Scientist: The target is FAM136A: MAESIAVQACKKRVDEAVTAMVNQLDQETFRPMQRDMYLKSAKCCENPTASMAEVQSCIERCSQPLQSAQNYMQSELNDFLDRLQRCGMQCQDNIKDRLQPSATPAQLDKLKDELEDCVIKCGEKHIGLLGSMKQRIKSNMAQYR

The starting design is a 79-residue minibinder: MTRQERELAEARREGAGRPNGPLVVMLLQAKHRIEDWIDPDDVIDGFYDLAIAANGDDDVAELREAQERHRREYRARRQ

This is the structural model for those sequences.
Amino acid sequence: MAESIAVQACKKRVDEAVTAMVNQLDQETFRPMQRDMYLKSAKCCENPTASMAEVQSCIERCSQPLQSAQNYMQSELNDFLDRLQRCGMQCQDNIKDRLQPSATPAQLDKLKDELEDCVIKCGEKHIGLLGSMKQRIKSNMAQYR
Amino acid sequence: MTRQERELAEARREGAGRPNGPLVVMLLQAKHRIEDWIDPDDVIDGFYDLAIAANGDDDVAELREAQERHRREYRARRQ
Repeated sequence: MAESIAVQACKKRVDEAVTAMVNQLDQETFRPMQRDMYLKSAKCCENPTASMAEVQSCIERCSQPLQSAQNYMQSELNDFLDRLQRCGMQCQDNIKDRLQPSATPAQLDKLKDELEDCVIKCGEKHIGLLGSMKQRIKSNMAQYR
Repeated sequence: MTRQERELAEARREGAGRPNGPLVVMLLQAKHRIEDWIDPDDVIDGFYDLAIAANGDDDVAELREAQERHRREYRARRQ
């Protein structure tokens, strides 16, 4: 029935691993930065002679470190997903190069099995990269404090 | 509205008003990209098309039948 159960399970494992990494980064770096932003923003409201525009500008400046860190995280995640996509495209290209004009249904079934195996290996390899990716992101977050 | 636009709107609704909203949006978008990552069934169906185009009339009958069987299994999986 579900002949791609292994590929579906692989996609689920990748999703769960990415989710775990993002949740850990939220807890370890983004929440502390968000706390700092709120504390500094509250101080913007303490000046009794500031105009409404001056208070708004102050609050906007307080949000910039967190916004920069979020933009950086987005770029790292996009790069990871782009690499995963390219790995799957390479699987497809390698299998396509082995397709002969005289291909039989049995040969196409074999190519399908090989494609699925290649895709699963791409997923597992990229899951294996998430640990170092997390540490790189944490290290680089220091510049946004 | 395209599927990508609906998915982004859903992600923004899920993140709206939450302290970690931008991370929620990133994560939901990543989820959709992972779900849409390569589908071997689509790829192999395309290879059947290529093999059929490369062969003579007698050789393609078996390929067409195999492709239709593959498509029935593929459609059943998506149901």

Where does it sit?

Colleague: On a largely helical surface. Binder helix 2 lies against target V22, M73 and L81, loop residues W37 and I38 cover target G88 and V119, and helices 3 and 4 reach target L99, P105 and K112. All structures and outcomes here are computed rather than measured, with effects drawn from comparing predicted interfaces.

Scientist: Binder D41 forms a salt bridge with target K112, and A54 touches target P101. Any binding benefit from D41L+A54K?

Colleague: None, it's a predicted liability. L41 meets target E3, while K54 only grazes P101. Losing the salt bridge may contribute. The starting design remains the current lead.

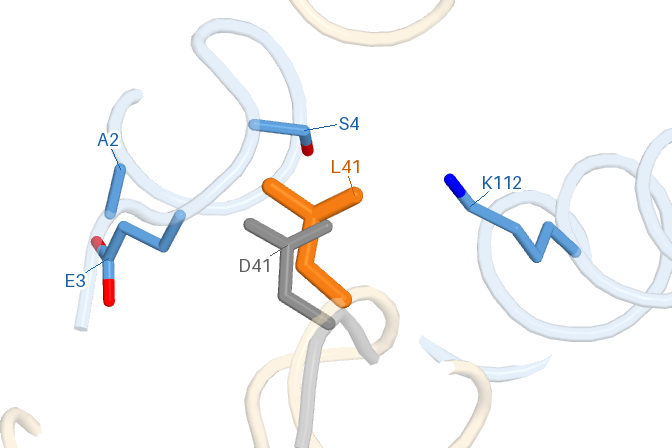
D41L near target E3 and K112, with the old side chain gray, the new one orange and target residues blue. Each close-up shows one of several predicted models, with close polar atoms joined by dashes; the text goes by what most predictions agree on, which may be fewer bonds.

Scientist: Binder N20 grazes target D26 and Q34, M26 contacts target Q70, M73 and Q74, and A66 meets target P105. What happens to binding in the N20E+M26L+A66S mutant?

Colleague: It's predicted to stay put, so the current lead stands. E20's backbone hydrogen-bonds to Q34, L26 retains M73 and Q74, and S66 retains P105. Leucine plausibly fills methionine's hydrophobic role.

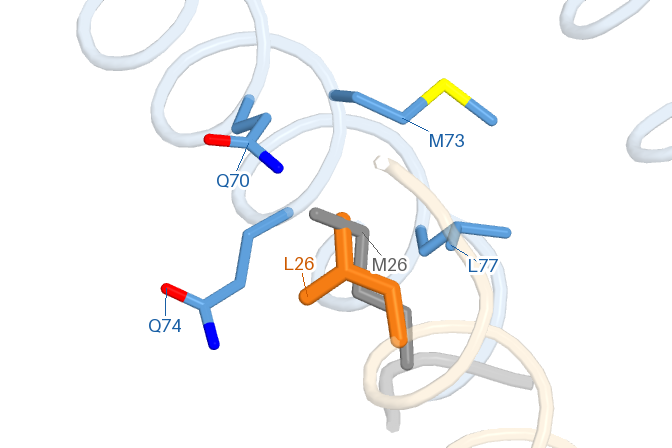
M26L beside target Q70, M73, Q74 and L77.

Scientist: Binder K31 skims target D15, and A51 skims target P101. Predict the outcome of K31L+A51V on complex formation.

Colleague: It's predicted to be favoured, and this becomes the current lead. L31 rests against D15, and V51 reaches target L99 and A103. Added hydrophobic contact may explain the gain, though neither substitution is tested alone.

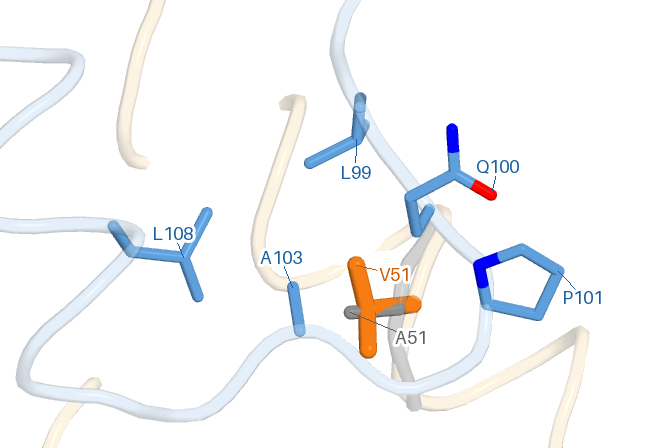
A51V beside target L99, P101 and A103.

Scientist: Binder P40 touches target V7, L115 and E116, while A61 and Y74 lack lasting contacts. Any benefit from P40V+A61P+Y74A?

Colleague: No predicted benefit, no harm, so it isn't kept. V40 contacts target E3, V7 and L115, apparently a comparable fit for another compact, nonpolar residue.

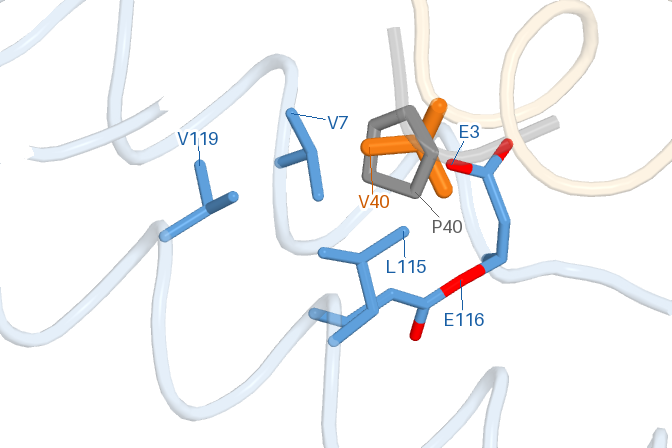
P40V beside target E3, V7 and L115.

Scientist: Binder L23 contacts target V22, D26 and F30, L31 meets target D15, and E62 meets target P105. What happens with L23K+L31I+E62I?

Colleague: Predicted binding holds steady, as does the current lead. K23 gives up V22 but forms a salt bridge with D26, perhaps an even trade. I31 keeps D15, and I62 leaves the interface.

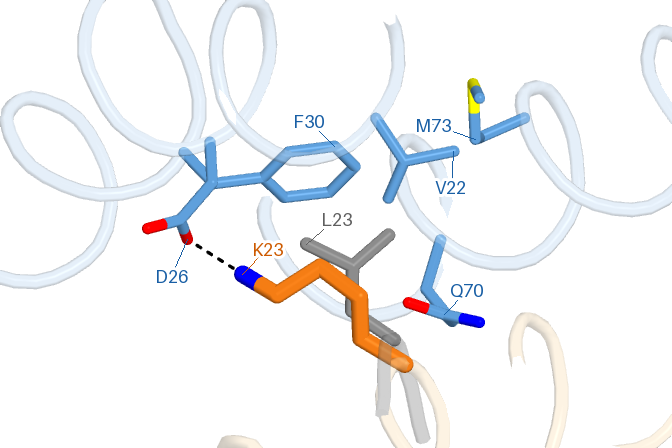
L23K beside target V22, D26 and F30.

Scientist: Predict the outcome of L31F+P40A+E62K, where the old residues touch target D15, the V7 patch and P105, respectively.

Colleague: Complex formation is predicted to be disfavoured, so it's dropped. F31 keeps D15, A40 loses V7, and K62 loses P105. Other mutants tolerate losing those contacts, so the cause is unclear.

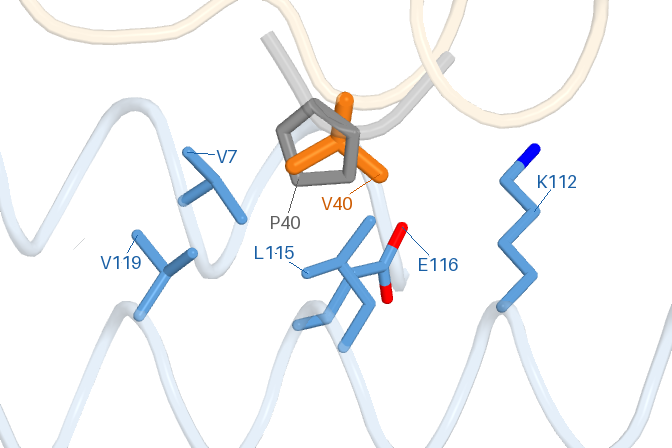
P40V beside target K112, L115 and E116.

Scientist: I have jumped ahead, so take those positions in order. Before that mutant comes P40V+D59G, where binder P40 touches target V7, L115 and E116, and loop residue D59 has no stable partner. What is predicted there?

Colleague: Complex formation is unaffected in the prediction, so it isn't kept. V40 exchanges target V7 for K112, and G59 stays out of contact. L31F+P40A+E62K follows from the same current lead, and its smaller alanine gains no replacement for V7, one possible factor in its poorer showing.

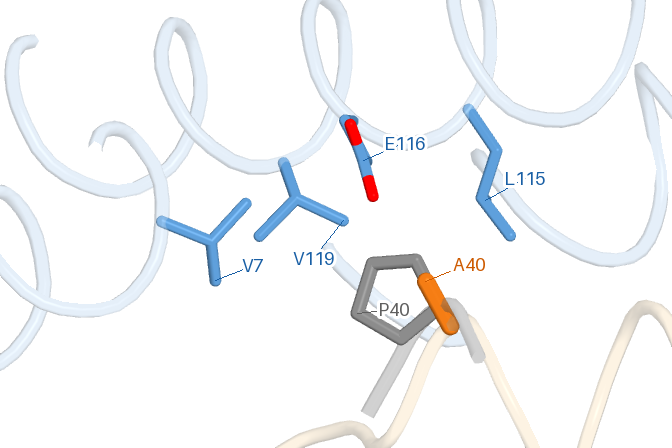
P40A beside target V7, L115 and E116.

Scientist: Binder P22 meets target Q70, I34 touches target K11, V14, D15, V18 and L81, and R77 hydrogen-bonds to target S4. What happens with P22I+I34T+R77K?

Colleague: Predicted binding goes down, and the current lead stays. I22 keeps Q70, and K77 pairs with target D109. T34 hydrogen-bonds to D15 but loses V18 and L81, suggesting that this patch prefers a larger hydrophobic side chain.

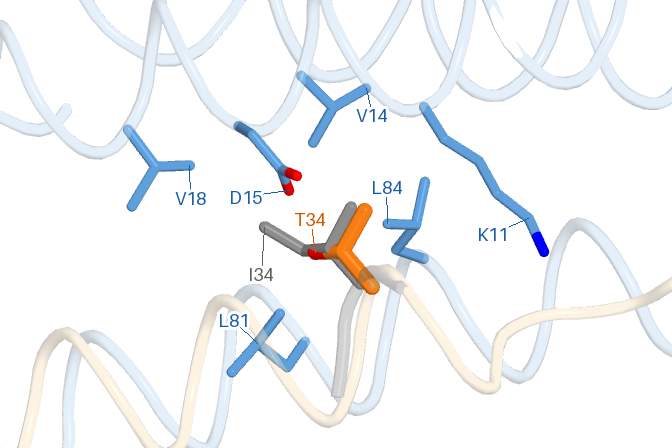
I34T beside target V14, D15, V18 and L81.

Scientist: Binder L31 touches target D15, V43 meets target Q92 and L115, and H70 hydrogen-bonds to target K112. Predict the outcome of L31K+V43I+H70N.

Colleague: It's predicted to leave complex formation unaffected, and isn't adopted. K31 bonds with target D15 and T19, I43 keeps both partners, and N70 disengages. The new polar contacts may offset that loss.

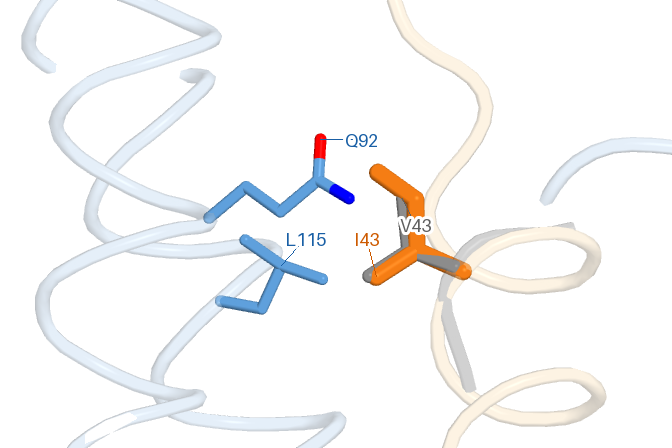
V43I beside target Q92 and L115.

Scientist: Binder M26 lies against target Q70, M73, Q74 and L77, Q29 grazes Q74, and L50 touches target L99. Any benefit from M26R+Q29A+L50E?

Colleague: None, it's a large predicted liability and is discarded. R26 makes only glancing contacts and A29 none that last, while E50 keeps L99 and pairs with target K96. Arginine's charge probably suits the nonpolar M73 and L77 poorly.

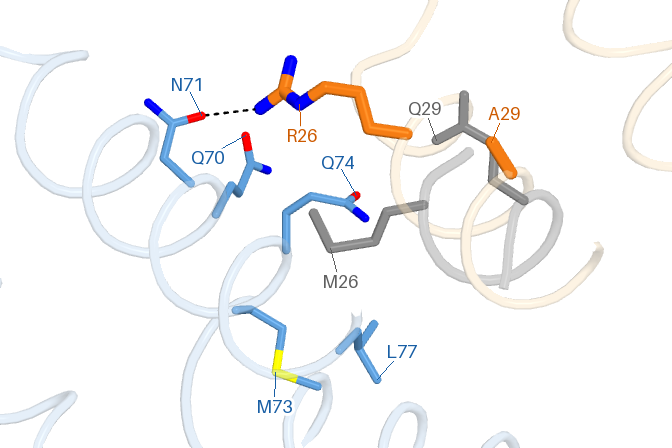
M26R+Q29A beside target M73, Q74 and L77.

Scientist: Binder P40 sits on the target's V7 patch, L50 touches target L99, and D59 is free. What happens with P40V+L50E+D59G?

Colleague: Predicted binding goes up, making this the current lead. V40 contacts target K112, L115 and E116, and E50 forms a salt bridge with target K96 while retaining L99. Since P40V+D59G is neutral, L50E makes the difference in this background, probably by adding a charge pair without sacrificing packing.

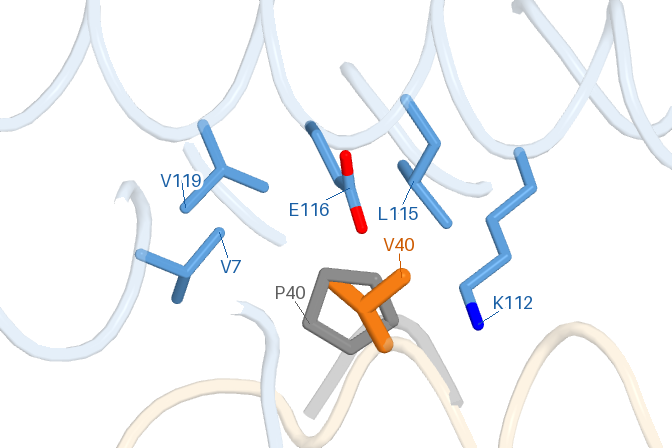
P40V among target K112, L115, E116 and V119.

Scientist: Binder R33 touches target L81 and pairs with D82, I38 covers target G88 and V119, and D41 pairs with target K112. Any benefit from R33T+I38F+D41S?

Colleague: None, predicted binding weakens, so it's set aside. T33 keeps L81, F38 adds target Q92 and L115, and S41 hydrogen-bonds to the target backbone at A2 and E3. Both salt bridges vanish, and the bulkier ring may disturb binder W37, which loses G88.

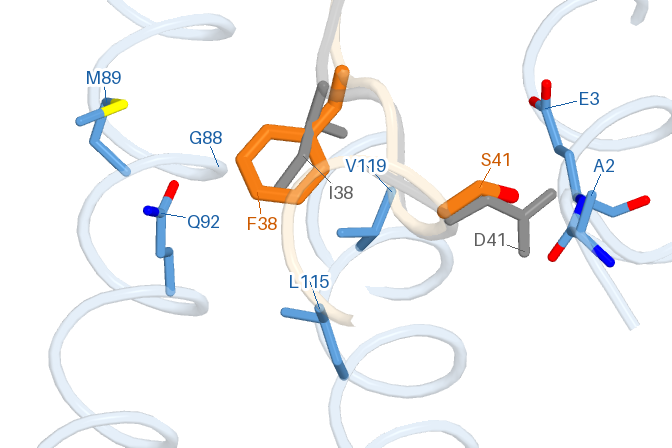
I38F+D41S near target A2, E3, G88 and V119.

Scientist: Binder W37 nestles among target K11, L84, G88, V119, C122 and G123, hydrogen-bonding to L84's backbone. F47 contacts target I95, K96 and L99. What happens with W37F+F47L?

Colleague: Binding is expected to fall, so the current lead stands. F37 loses G123 and, lacking tryptophan's ring NH, the bond to L84. L47 trades I95 and K96 for target L108. Either smaller residue could be responsible.

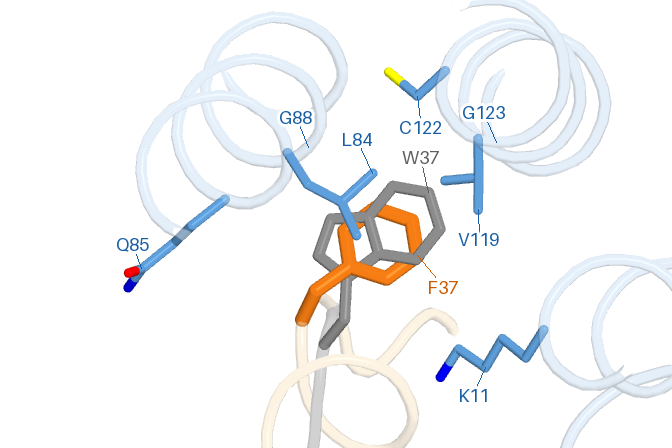
W37F beside target L84, G88, C122 and G123.

Scientist: Binder L31 touches target D15, R33 engages target L81 and D82, and R78 meets target A2. Predict the outcome of L31V+R33A+R78E.

Colleague: Complex formation is predicted to be unaffected, and nothing carries forward. V31 keeps D15, A33 keeps L81, and E78 loses contact. The salt bridge to D82 appears dispensable.

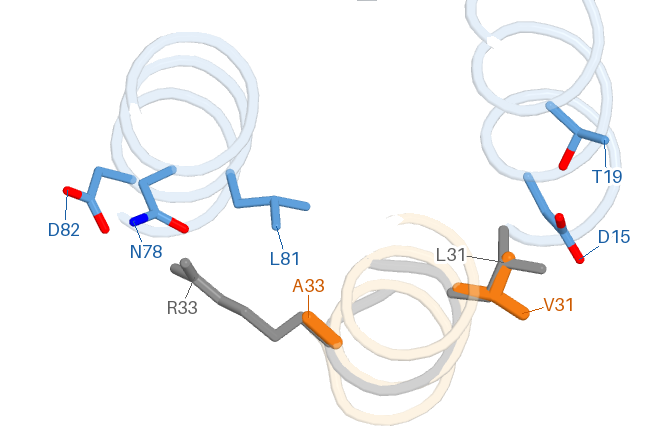
R33A+L31V beside target D15, L81 and D82.

Scientist: Binder P22 meets target Q70, D41 pairs with target K112, and V51 touches target L99 and A103. Any benefit from P22I+D41Y+V51Y?

Colleague: None, predicted binding drops sharply, and it's discarded. I22 keeps Q70, Y41 finds no stable partner, and Y51 trades L99 for target L108. The lost salt bridge and added bulk at 51 may both matter.

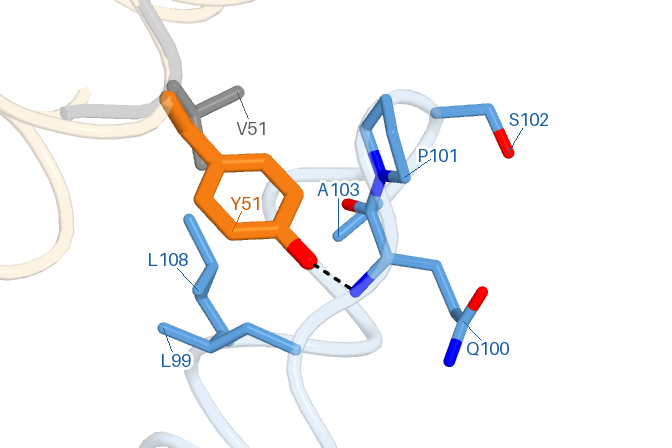
V51Y beside target L99, A103 and L108.

Scientist: Binder I38 covers target G88 and V119, and R77 brushes the target's N-terminus. What happens with I38V+R77K?

Colleague: Predicted binding goes down, so it isn't kept. The shorter V38 loses G88, while K77 touches target A2 and sits near target K112. Thinner packing or repulsion between the lysines could explain it.

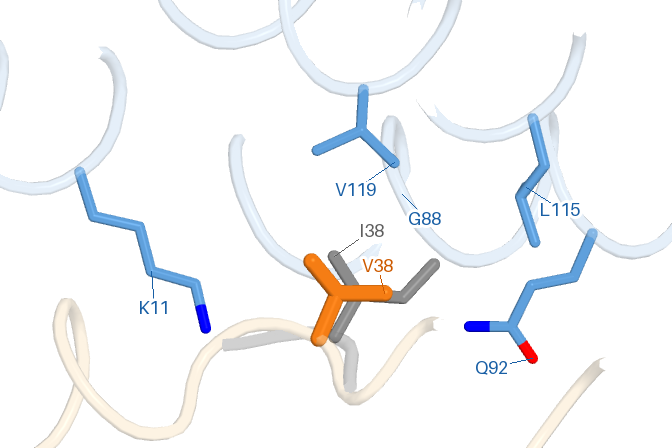
I38V beside target K11, G88 and V119.

Scientist: Which design is best overall?

Colleague: The one carrying K31L+P40V+L50E+A51V+D59G, predicted to improve on the start, with a confidently modelled interface: MTRQERELAEARREGAGRPNGPLVVMLLQALHRIEDWIDVDDVIDGFYDEVIAANGDDGVAELREAQERHRREYRARRQ

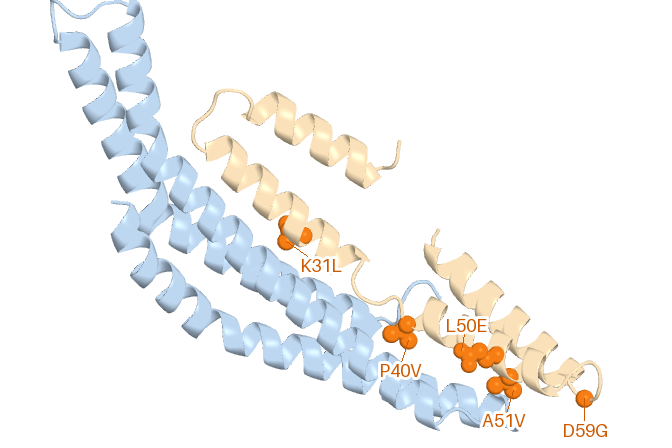
The final complex, with the target pale blue, the binder pale orange and substituted side chains as orange spheres.

Scientist: What does this target want from a binder?

Colleague: The predictions favour hydrophobic side chains along the interface: methionine or leucine at binder position 26, isoleucine at 34 and 38, tryptophan at 37, phenylalanine at 47 and compact valine at 51. They also favour acidic residues at 41 and 50, facing target K112 and K96. Binder positions 31 and 33 look more permissive, and 40 accepts proline or valine.

They argue against arginine at 26, threonine at 34, smaller residues at 37 and 47, resizing 38, removing the charge at 41 and a bulky ring at 51. Each of those warnings is inferred from substitutions made in combination.